# Mutating an antibody Fv against a phage protein

The target is a phage protein, or one domain of it: MIKNSLQAKELAVILSVSKSKAGQIIRELNKELEDEGYIAIRGRIPVQLAREKFPYHGLSDERIMEALKKENE

The starting Fv, its heavy (H:) and light (L:) chains each numbered sequentially: VH: QVQLQESGPGLVKPSQTLSLTCTVSGGSITDSSAYYSWIRQPPGKGLEWIGVILYGVSPNYSPSLKSRVSISWDTSKNQFSLKLSSVTPADTAVYYCARADTSRRRPYEDYWGQGTMVTVSS VL: QSALTQPPSVSGTPGQSVTISCAGANNDVVYYDYVSWYQQLPGTAPKLMIYKVSNRPSGIPDRFSGSKSGNTASLTISGLQAEDEADYYCASFGTSDPLVFGTGTKLTVL

Here is the predicted structure of the unmutated complex.
Amino acid sequence: MIKNSLQAKELAVILSVSKSKAGQIIRELNKELEDEGYIAIRGRIPVQLAREKFPYHGLSDERIMEALKKENE
Amino acid sequence: QVQLQESGPGLVKPSQTLSLTCTVSGGSITDSSAYYSWIRQPPGKGLEWIGVILYGVSPNYSPSLKSRVSISWDTSKNQFSLKLSSVTPADTAVYYCARADTSRRRPYEDYWGQGTMVTVSS
Amino acid sequence: QSALTQPPSVSGTPGQSVTISCAGANNDVVYYDYVSWYQQLPGTAPKLMIYKVSNRPSGIPDRFSGSKSGNTASLTISGLQAEDEADYYCASFGTSDPLVFGTGTKLTVL
Repeated sequence: MIKNSLQAKELAVILSVSKSKAGQIIRELNKELEDEGYIAIRGRIPVQLAREKFPYHGLSDERIMEALKKENE
Repeated sequence: QVQLQESGPGLVKPSQTLSLTCTVSGGSITDSSAYYSWIRQPPGKGLEWIGVILYGVSPNYSPSLKSRVSISWDTSKNQFSLKLSSVTPADTAVYYCARADTSRRRPYEDYWGQGTMVTVSS
Repeated sequence: QSALTQPPSVSGTPGQSVTISCAGANNDVVYYDYVSWYQQLPGTAPKLMIYKVSNRPSGIPDRFSGSKSGNTASLTISGLQAEDEADYYCASFGTSDPLVFGTGTKLTVL
């Protein structure tokens, strides 16, 4: 299954940061979207936006799903 | 215009820690859209990525070097540094620092230092 | 660990086109639109020629083009010139590594 958006808990695992820091990152990126005139979804960011912002953190669909699977174990 | 310059000793003895500094001018090291990297190239060989950092996020290191490498900031001097422990002659290389701007709002730009040769020898 | 596989060398004559391939061992290239190509002239730092598969930075001639198909990215140099003689590296993400360079290709202009 391919994810299209990320919540703070998911982003925290992927970026190896606290859930609180991930939440801060999501709020900042959603403010950027709103400043550009797009509708942001509270508490989530599009995976495509995350890839553009963090290109060197390996955000392929497979790596995201593997990281989230490991967190759930 | 952003410029990067590597500095540090050109000769390091085996088992010691290689320590290099990259000084950044014309841009802020705390820019949340600027990735900074260390890359090396052994003489006559290819490029090898060492690690990348982004201000406010955990560093990402090459798995083959992860146990021996750390990259850190000195924001007061607008610098970032490489430490590579327990060096051997295999760590002899030209070391580059580089910056990649990944902002959605700016053209993608990539900047490299001139490189500095580090020899590991007794 | 993971490396992007490139041919060790390619050659061409002035005015022809050459293509340099970059293939990932574990489908790494197909996961992202983030493949870069670097040119390295002797004794110099690498220079970015292509980013995000097919985009050229300012000042890069349009005879340098990039593409991706399946797990393989390609750099094509058309209208080959003597000054294009250099080493070329692709870079992207590996399956387990956050960033990886290709093995490098020496381009010889005959």

All structures and binding outcomes here are computed predictions, not measurements.

## The light chain loops and nearby heavy chain residues

Problem: Do H:Thr102→Lys and L:Tyr32→Leu compromise predicted recognition of the target?

Solution: Yes, and the parent sequence stays. H:Thr102 originally rests against target Pro55, and L:Tyr32 against target Gly58 and Ser60. The mutant cannot be placed reliably. A long, charged lysine may suit the proline ring poorly, though either mutation could be responsible.

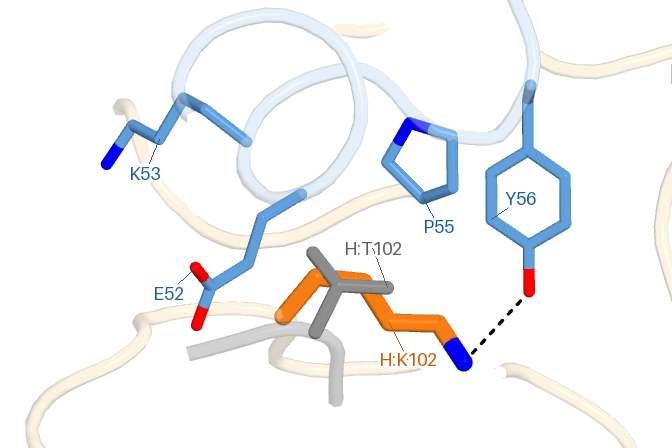
H:Thr102→Lys near target Glu52, Lys53, Pro55 and Tyr56, with the old side chain gray, the new orange and the target blue. In every panel, a dashed line is a polar contact in that particular model; only those that persist from model to model count as bonds in the text.

Problem: A colleague expects H:Arg104→Lys, L:Tyr31→Trp, L:Phe93→Tyr and L:Leu99→Phe to weaken binding. Do you agree?

Solution: Predicted binding is comparable, so the parent sequence stays. H:Lys104 loses arginine's salt bridges to target Glu36 and Glu52, and L:Trp31 leaves target Ser60 and Glu62. L:Tyr93 and L:Phe99 still meet target Tyr56, which may cushion those losses.

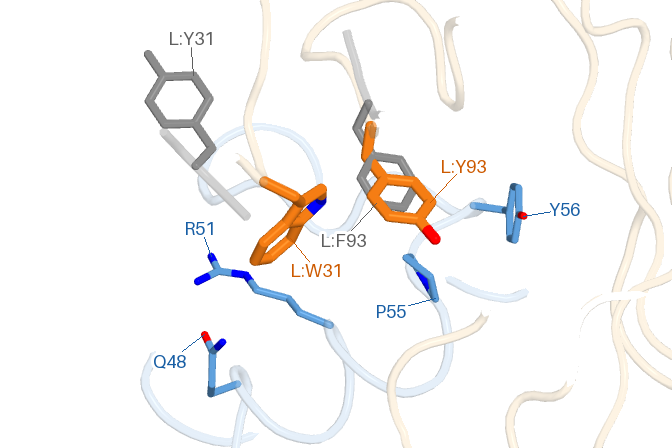
L:Phe93→Tyr and L:Tyr31→Trp, the old binder overlaid on the new pose, with target Gln48, Arg51, Pro55 and Tyr56.

Problem: Do L:Tyr34→Glu and L:Pro98→Val make a weaker or stronger predicted partner?

Solution: Apparently neither, and they are not kept. L:Glu34 only grazes target Pro55, where tyrosine sits snugly, and L:Val98 loses already faint contacts. New packing between L:Asp97 and target Arg63 may compensate.

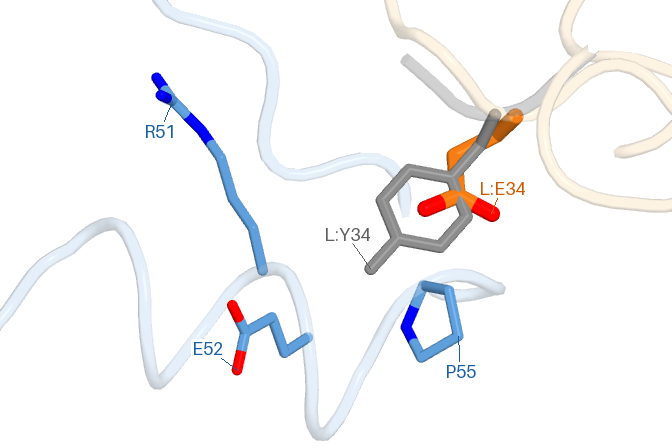
L:Tyr34→Glu with target Arg51, Glu52 and Pro55.

Problem: Up, down or flat: where do H:Tyr35→Trp, L:Tyr34→Trp, L:Thr95→Asn and L:Ser96→Tyr send computed binding?

Solution: Flat, so the parent sequence stands. H:Trp35 covers target Phe54 through His57 as tyrosine does, while L:Trp34 shifts from target Pro55 to Glu52. L:Asn95 and L:Tyr96 add hydrogen bonds to target Ser60, Glu62 and Glu66, perhaps merely replacing bonds to water.

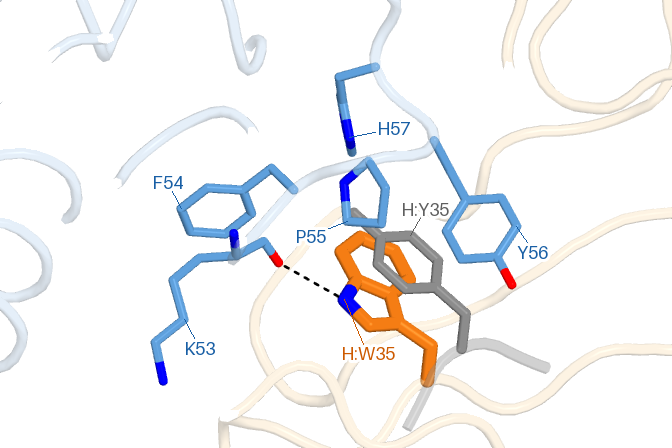
H:Tyr35→Trp with target Lys53 through His57.

Problem: Are H:Tyr35→Leu, H:Val52→Trp, L:Tyr32→His and L:Pro98→Val a predicted improvement or regression?

Solution: A regression, and all are dropped. In the parent sequence, H:Tyr35 and H:Val52 both lie against target Tyr56; the mutant has no dependable pose. Removing one ring and crowding the adjacent site could spoil that fit, but no mutation is isolated.

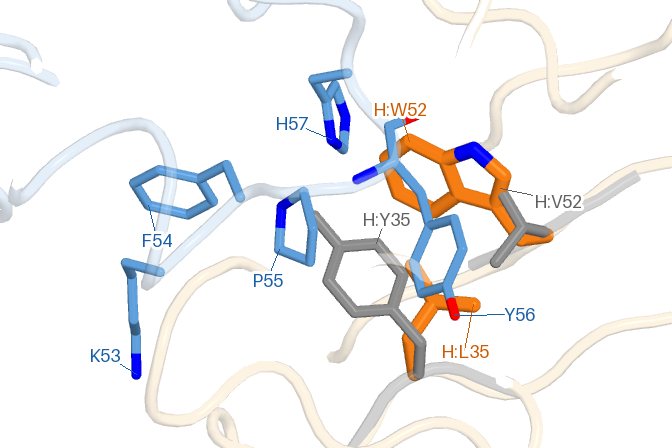
H:Tyr35→Leu and H:Val52→Trp, overlaid on the earlier pose, with target Lys53 through His57.

## CDR-H2 and the interface rim

Problem: Do H:Ser33→Asn and H:Ser58→Gly compromise modelled recognition?

Solution: No, it improves, and this mutant becomes the parent sequence. H:Asn33 keeps the hydrogen bond to target Lys53. H:Gly58 trades serine's contacts with target Ser16 for a backbone-to-backbone bond with target Leu15, while retaining its bond to target His57. Neighboring H:Val57 now reaches target Val17. Glycine's small size and flexibility may let the loop settle closer.

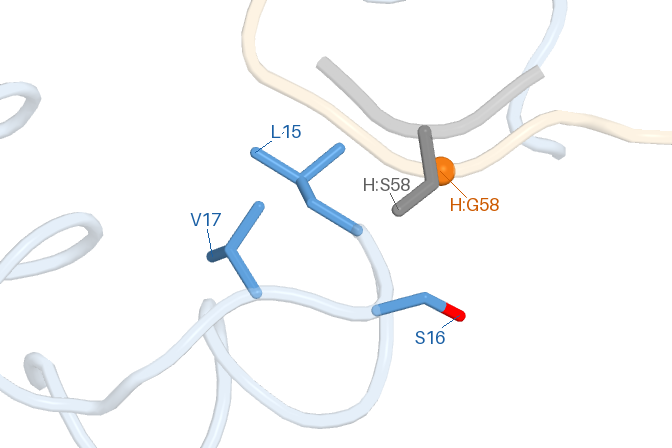
H:Ser58→Gly with target Leu15, Ser16 and Val17.

Problem: A colleague expects poorer binding from H:Gly58→His and H:Tyr108→Leu. Does the prediction agree?

Solution: It does, and neither is kept. H:His58 preserves both backbone bonds and touches target Ser16, while H:Leu108 loses a glancing contact with target Tyr56. These small changes do not readily explain the decline.

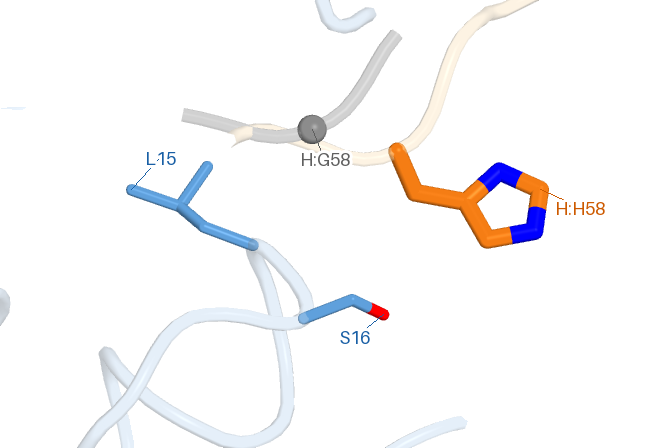
H:Gly58→His with target Leu15 and Ser16.

Problem: Is the mutant with L:Tyr31→Phe and L:Ser96→Gln predicted to be a weaker or stronger partner?

Solution: Neither, it appears, so the parent sequence stays. L:Phe31 lets go of target Ser60, but L:Tyr32 takes up that contact, possibly offsetting the loss. L:Gln96 only brushes target Arg63.

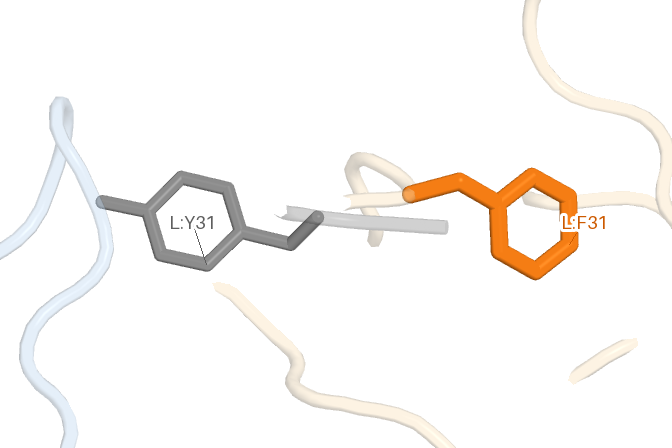
L:Tyr31→Phe, the old binder overlaid on the new pose, with no target residue near enough to draw.

Problem: With H:Gly56→Ser and L:Tyr32→Val, is predicted binding up, down or flat?

Solution: Flat, and both are set aside. H:Ser56, like glycine, skims target Lys21, and L:Val32 replaces a tyrosine with no lasting contact here. The bond from H:Gly58 to target Leu15 disappears, perhaps balanced by H:Val57 moving onto target Phe54 and His57.

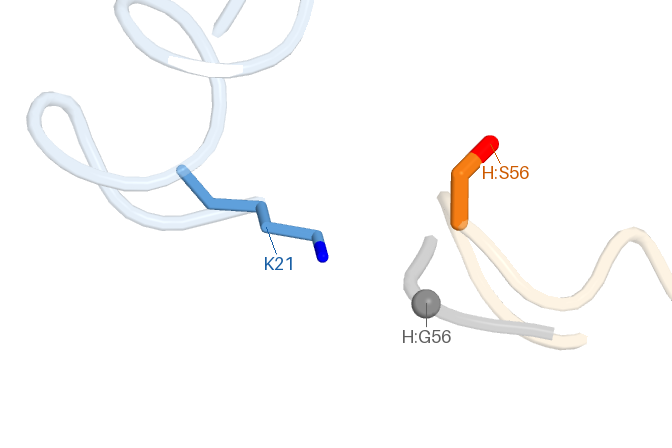
H:Gly56→Ser with target Lys21.

Problem: For computed binding, are H:Arg105→Asn and L:Tyr34→Arg an improvement or a regression?

Solution: They perform on par and are not adopted. H:Asn105 gives up a salt bridge to target Asp35, and L:Arg34 loosens the contact with target Glu52. Both interactions seem dispensable in this setting.

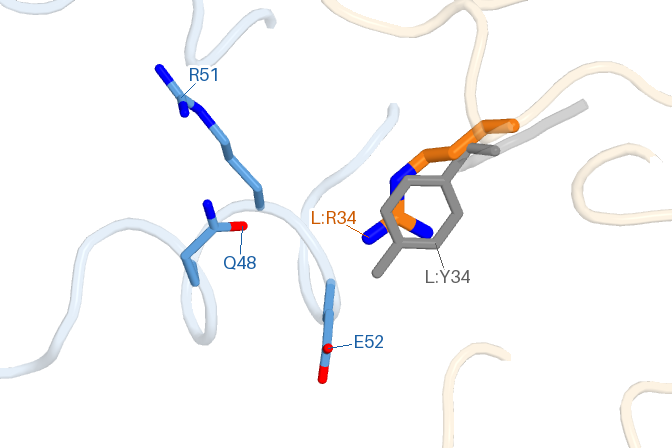
L:Tyr34→Arg with target Gln48, Arg51 and Glu52.

Problem: Do H:Gly56→Phe and H:Tyr108→Arg compromise predicted recognition?

Solution: Yes, so the parent sequence remains. H:Phe56 gains packing against target Lys21 and Ile25, but H:Gly58 loses its backbone bonds to target Leu15 and His57. The bulky ring may displace the loop. H:Arg108 grazes target Tyr56 as tyrosine does, but could also contribute.

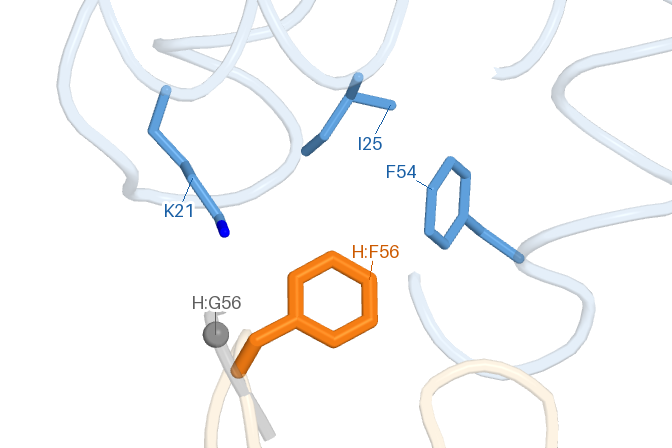
H:Gly56→Phe with target Lys21, Ile25 and Phe54.

## Around target Pro55 and Tyr56

Problem: Is the mutant with H:Tyr35→Met and H:Arg105→Tyr predicted to bind more poorly, as a colleague suspects?

Solution: Yes, and it is discarded. It removes the ring spanning target Phe54 through His57 and the charge paired with target Asp35, and no trustworthy pose emerges. Since losing H:Arg105 is tolerated earlier, the missing ring is the likelier cause.

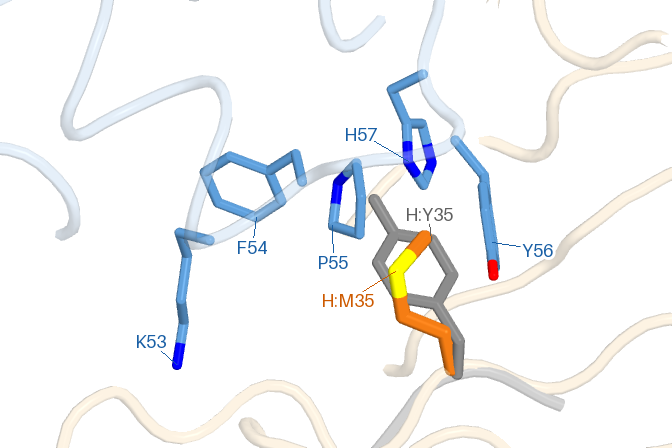
H:Tyr35→Met with target Lys53 through His57.

Problem: Do H:Asn60→Asp and L:Leu99→Ser give a weaker or stronger modelled partner?

Solution: Weaker, it appears, and neither is retained. H:Asp60 gains a salt bridge to target Arg63 but loses the hydrogen bond to the target Tyr56 backbone, plausibly because aspartate lacks asparagine's donor group. Small, polar L:Ser99 also gives up most of leucine's contact with that tyrosine.

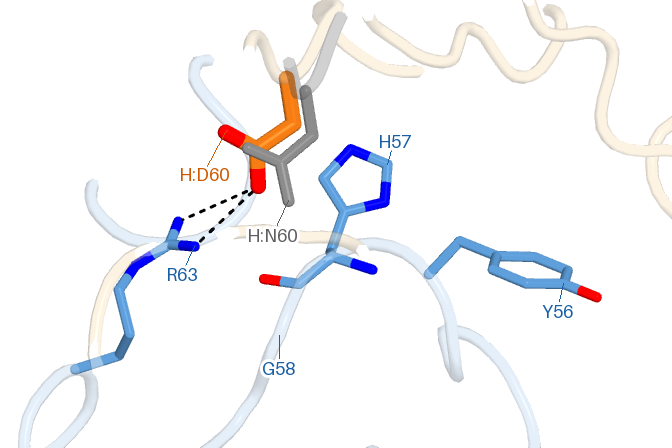
H:Asn60→Asp with target Tyr56, His57, Gly58 and Arg63.

Problem: Up, down or flat: how does predicted binding respond to H:Val52→Leu and L:Tyr32→His?

Solution: Down, leaving the parent sequence unchanged. The mutant's placement is uncertain. In the parent sequence, H:Val52 presses against target Tyr56 while L:Tyr32 has no stable contact, suggesting crowding by leucine. However, both larger replacements for H:Val52 come with L:Tyr32→His, so the effects cannot be separated.

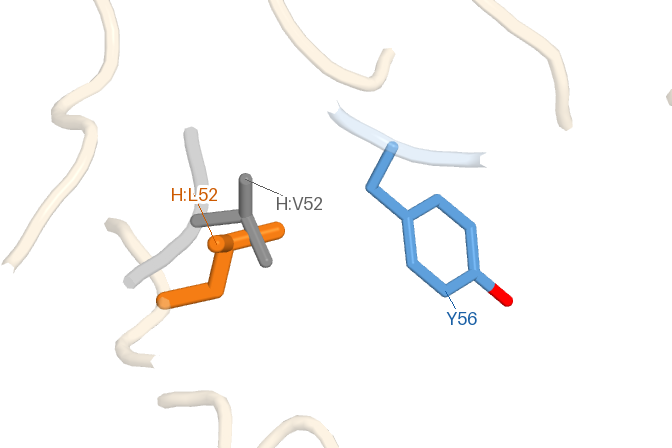
H:Val52→Leu with target Tyr56.

Problem: Are H:Thr102→Val and L:Phe93→Leu an improvement or a regression in predicted binding?

Solution: An improvement, and both enter the parent sequence. H:Val102 loses threonine's hydrogen bond to the target Lys53 backbone but stays against target Pro55, whose nonpolar ring may prefer a methyl to a hydroxyl. L:Leu93 keeps phenylalanine's contacts with target Pro55 and Tyr56. Either mutation could supply the gain.

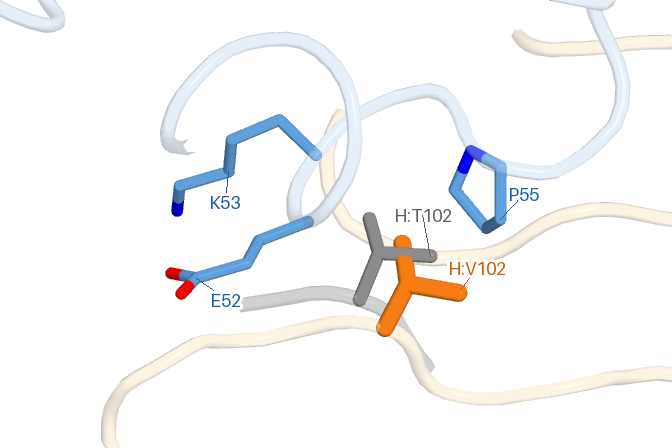
H:Thr102→Val with target Glu52, Lys53 and Pro55.

Problem: Do H:Tyr35→His, H:Asn60→Ser, H:Pro107→Thr and L:Tyr34→Leu compromise computed recognition?

Solution: No, it improves, and all are kept. The smaller ring of H:His35 narrows its contacts to target Tyr56. H:Ser60 preserves the bond to that residue's backbone and adds contact with target His57. L:Leu34 settles on target Pro55, whereas tyrosine only skims target Arg51 and Glu52. H:Thr107, like proline, makes no lasting contact. The gain may reflect a better collective fit around this target loop.

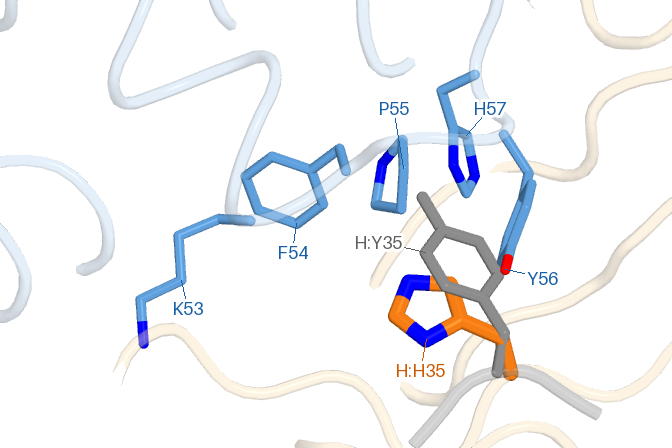
H:Tyr35→His with target Lys53 through His57.

## The interface as a whole

The best design, predicted to be far better than the start and modelled with confidence: VH: QVQLQESGPGLVKPSQTLSLTCTVSGGSITDSNAHYSWIRQPPGKGLEWIGVILYGVGPSYSPSLKSRVSISWDTSKNQFSLKLSSVTPADTAVYYCARADVSRRRTYEDYWGQGTMVTVSS VL: QSALTQPPSVSGTPGQSVTISCAGANNDVVYYDLVSWYQQLPGTAPKLMIYKVSNRPSGIPDRFSGSKSGNTASLTISGLQAEDEADYYCASLGTSDPLVFGTGTKLTVL

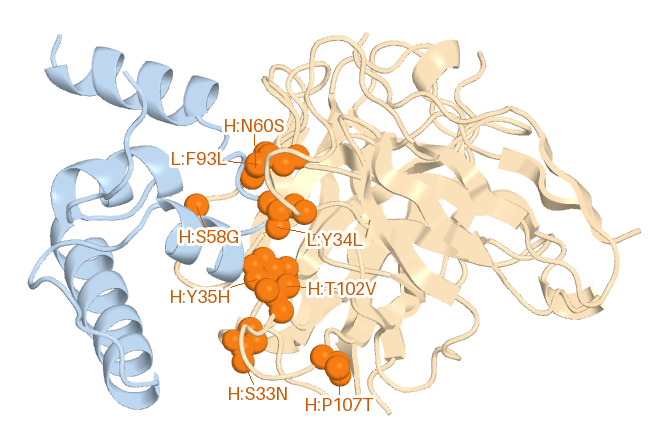
The final complex, with the target pale blue, the binder pale orange and side chains that differ from the start as orange spheres.

The predictions favor a close fit around the target loop from Phe54 to His57. Target Tyr56 is held by H:His35, H:Val52 and L:Leu99, suggesting a need for an aromatic ring, a compact branched side chain and a sizeable hydrophobic one, respectively. Modest nonpolar residues, H:Val102 and L:Leu34, suit target Pro55.

Polar contacts frame this core. The predictions favor H:Gly58, whose backbone bonds to target Leu15 and His57, and a donor such as H:Ser60 for the target Tyr56 backbone. H:Arg104 and H:Arg105 meet the acidic patch of target Glu32, Glu36 and Glu52, although mutants replacing either perform on par.

Avoid, provisionally, non-aromatic residues at H:35, extra bulk at H:52 or H:58, a large ring at H:56, aspartate at H:60, lysine at H:102, serine at L:99 and loss of H:Tyr108. Each appears in a mutant predicted to be worse, though always alongside another mutation.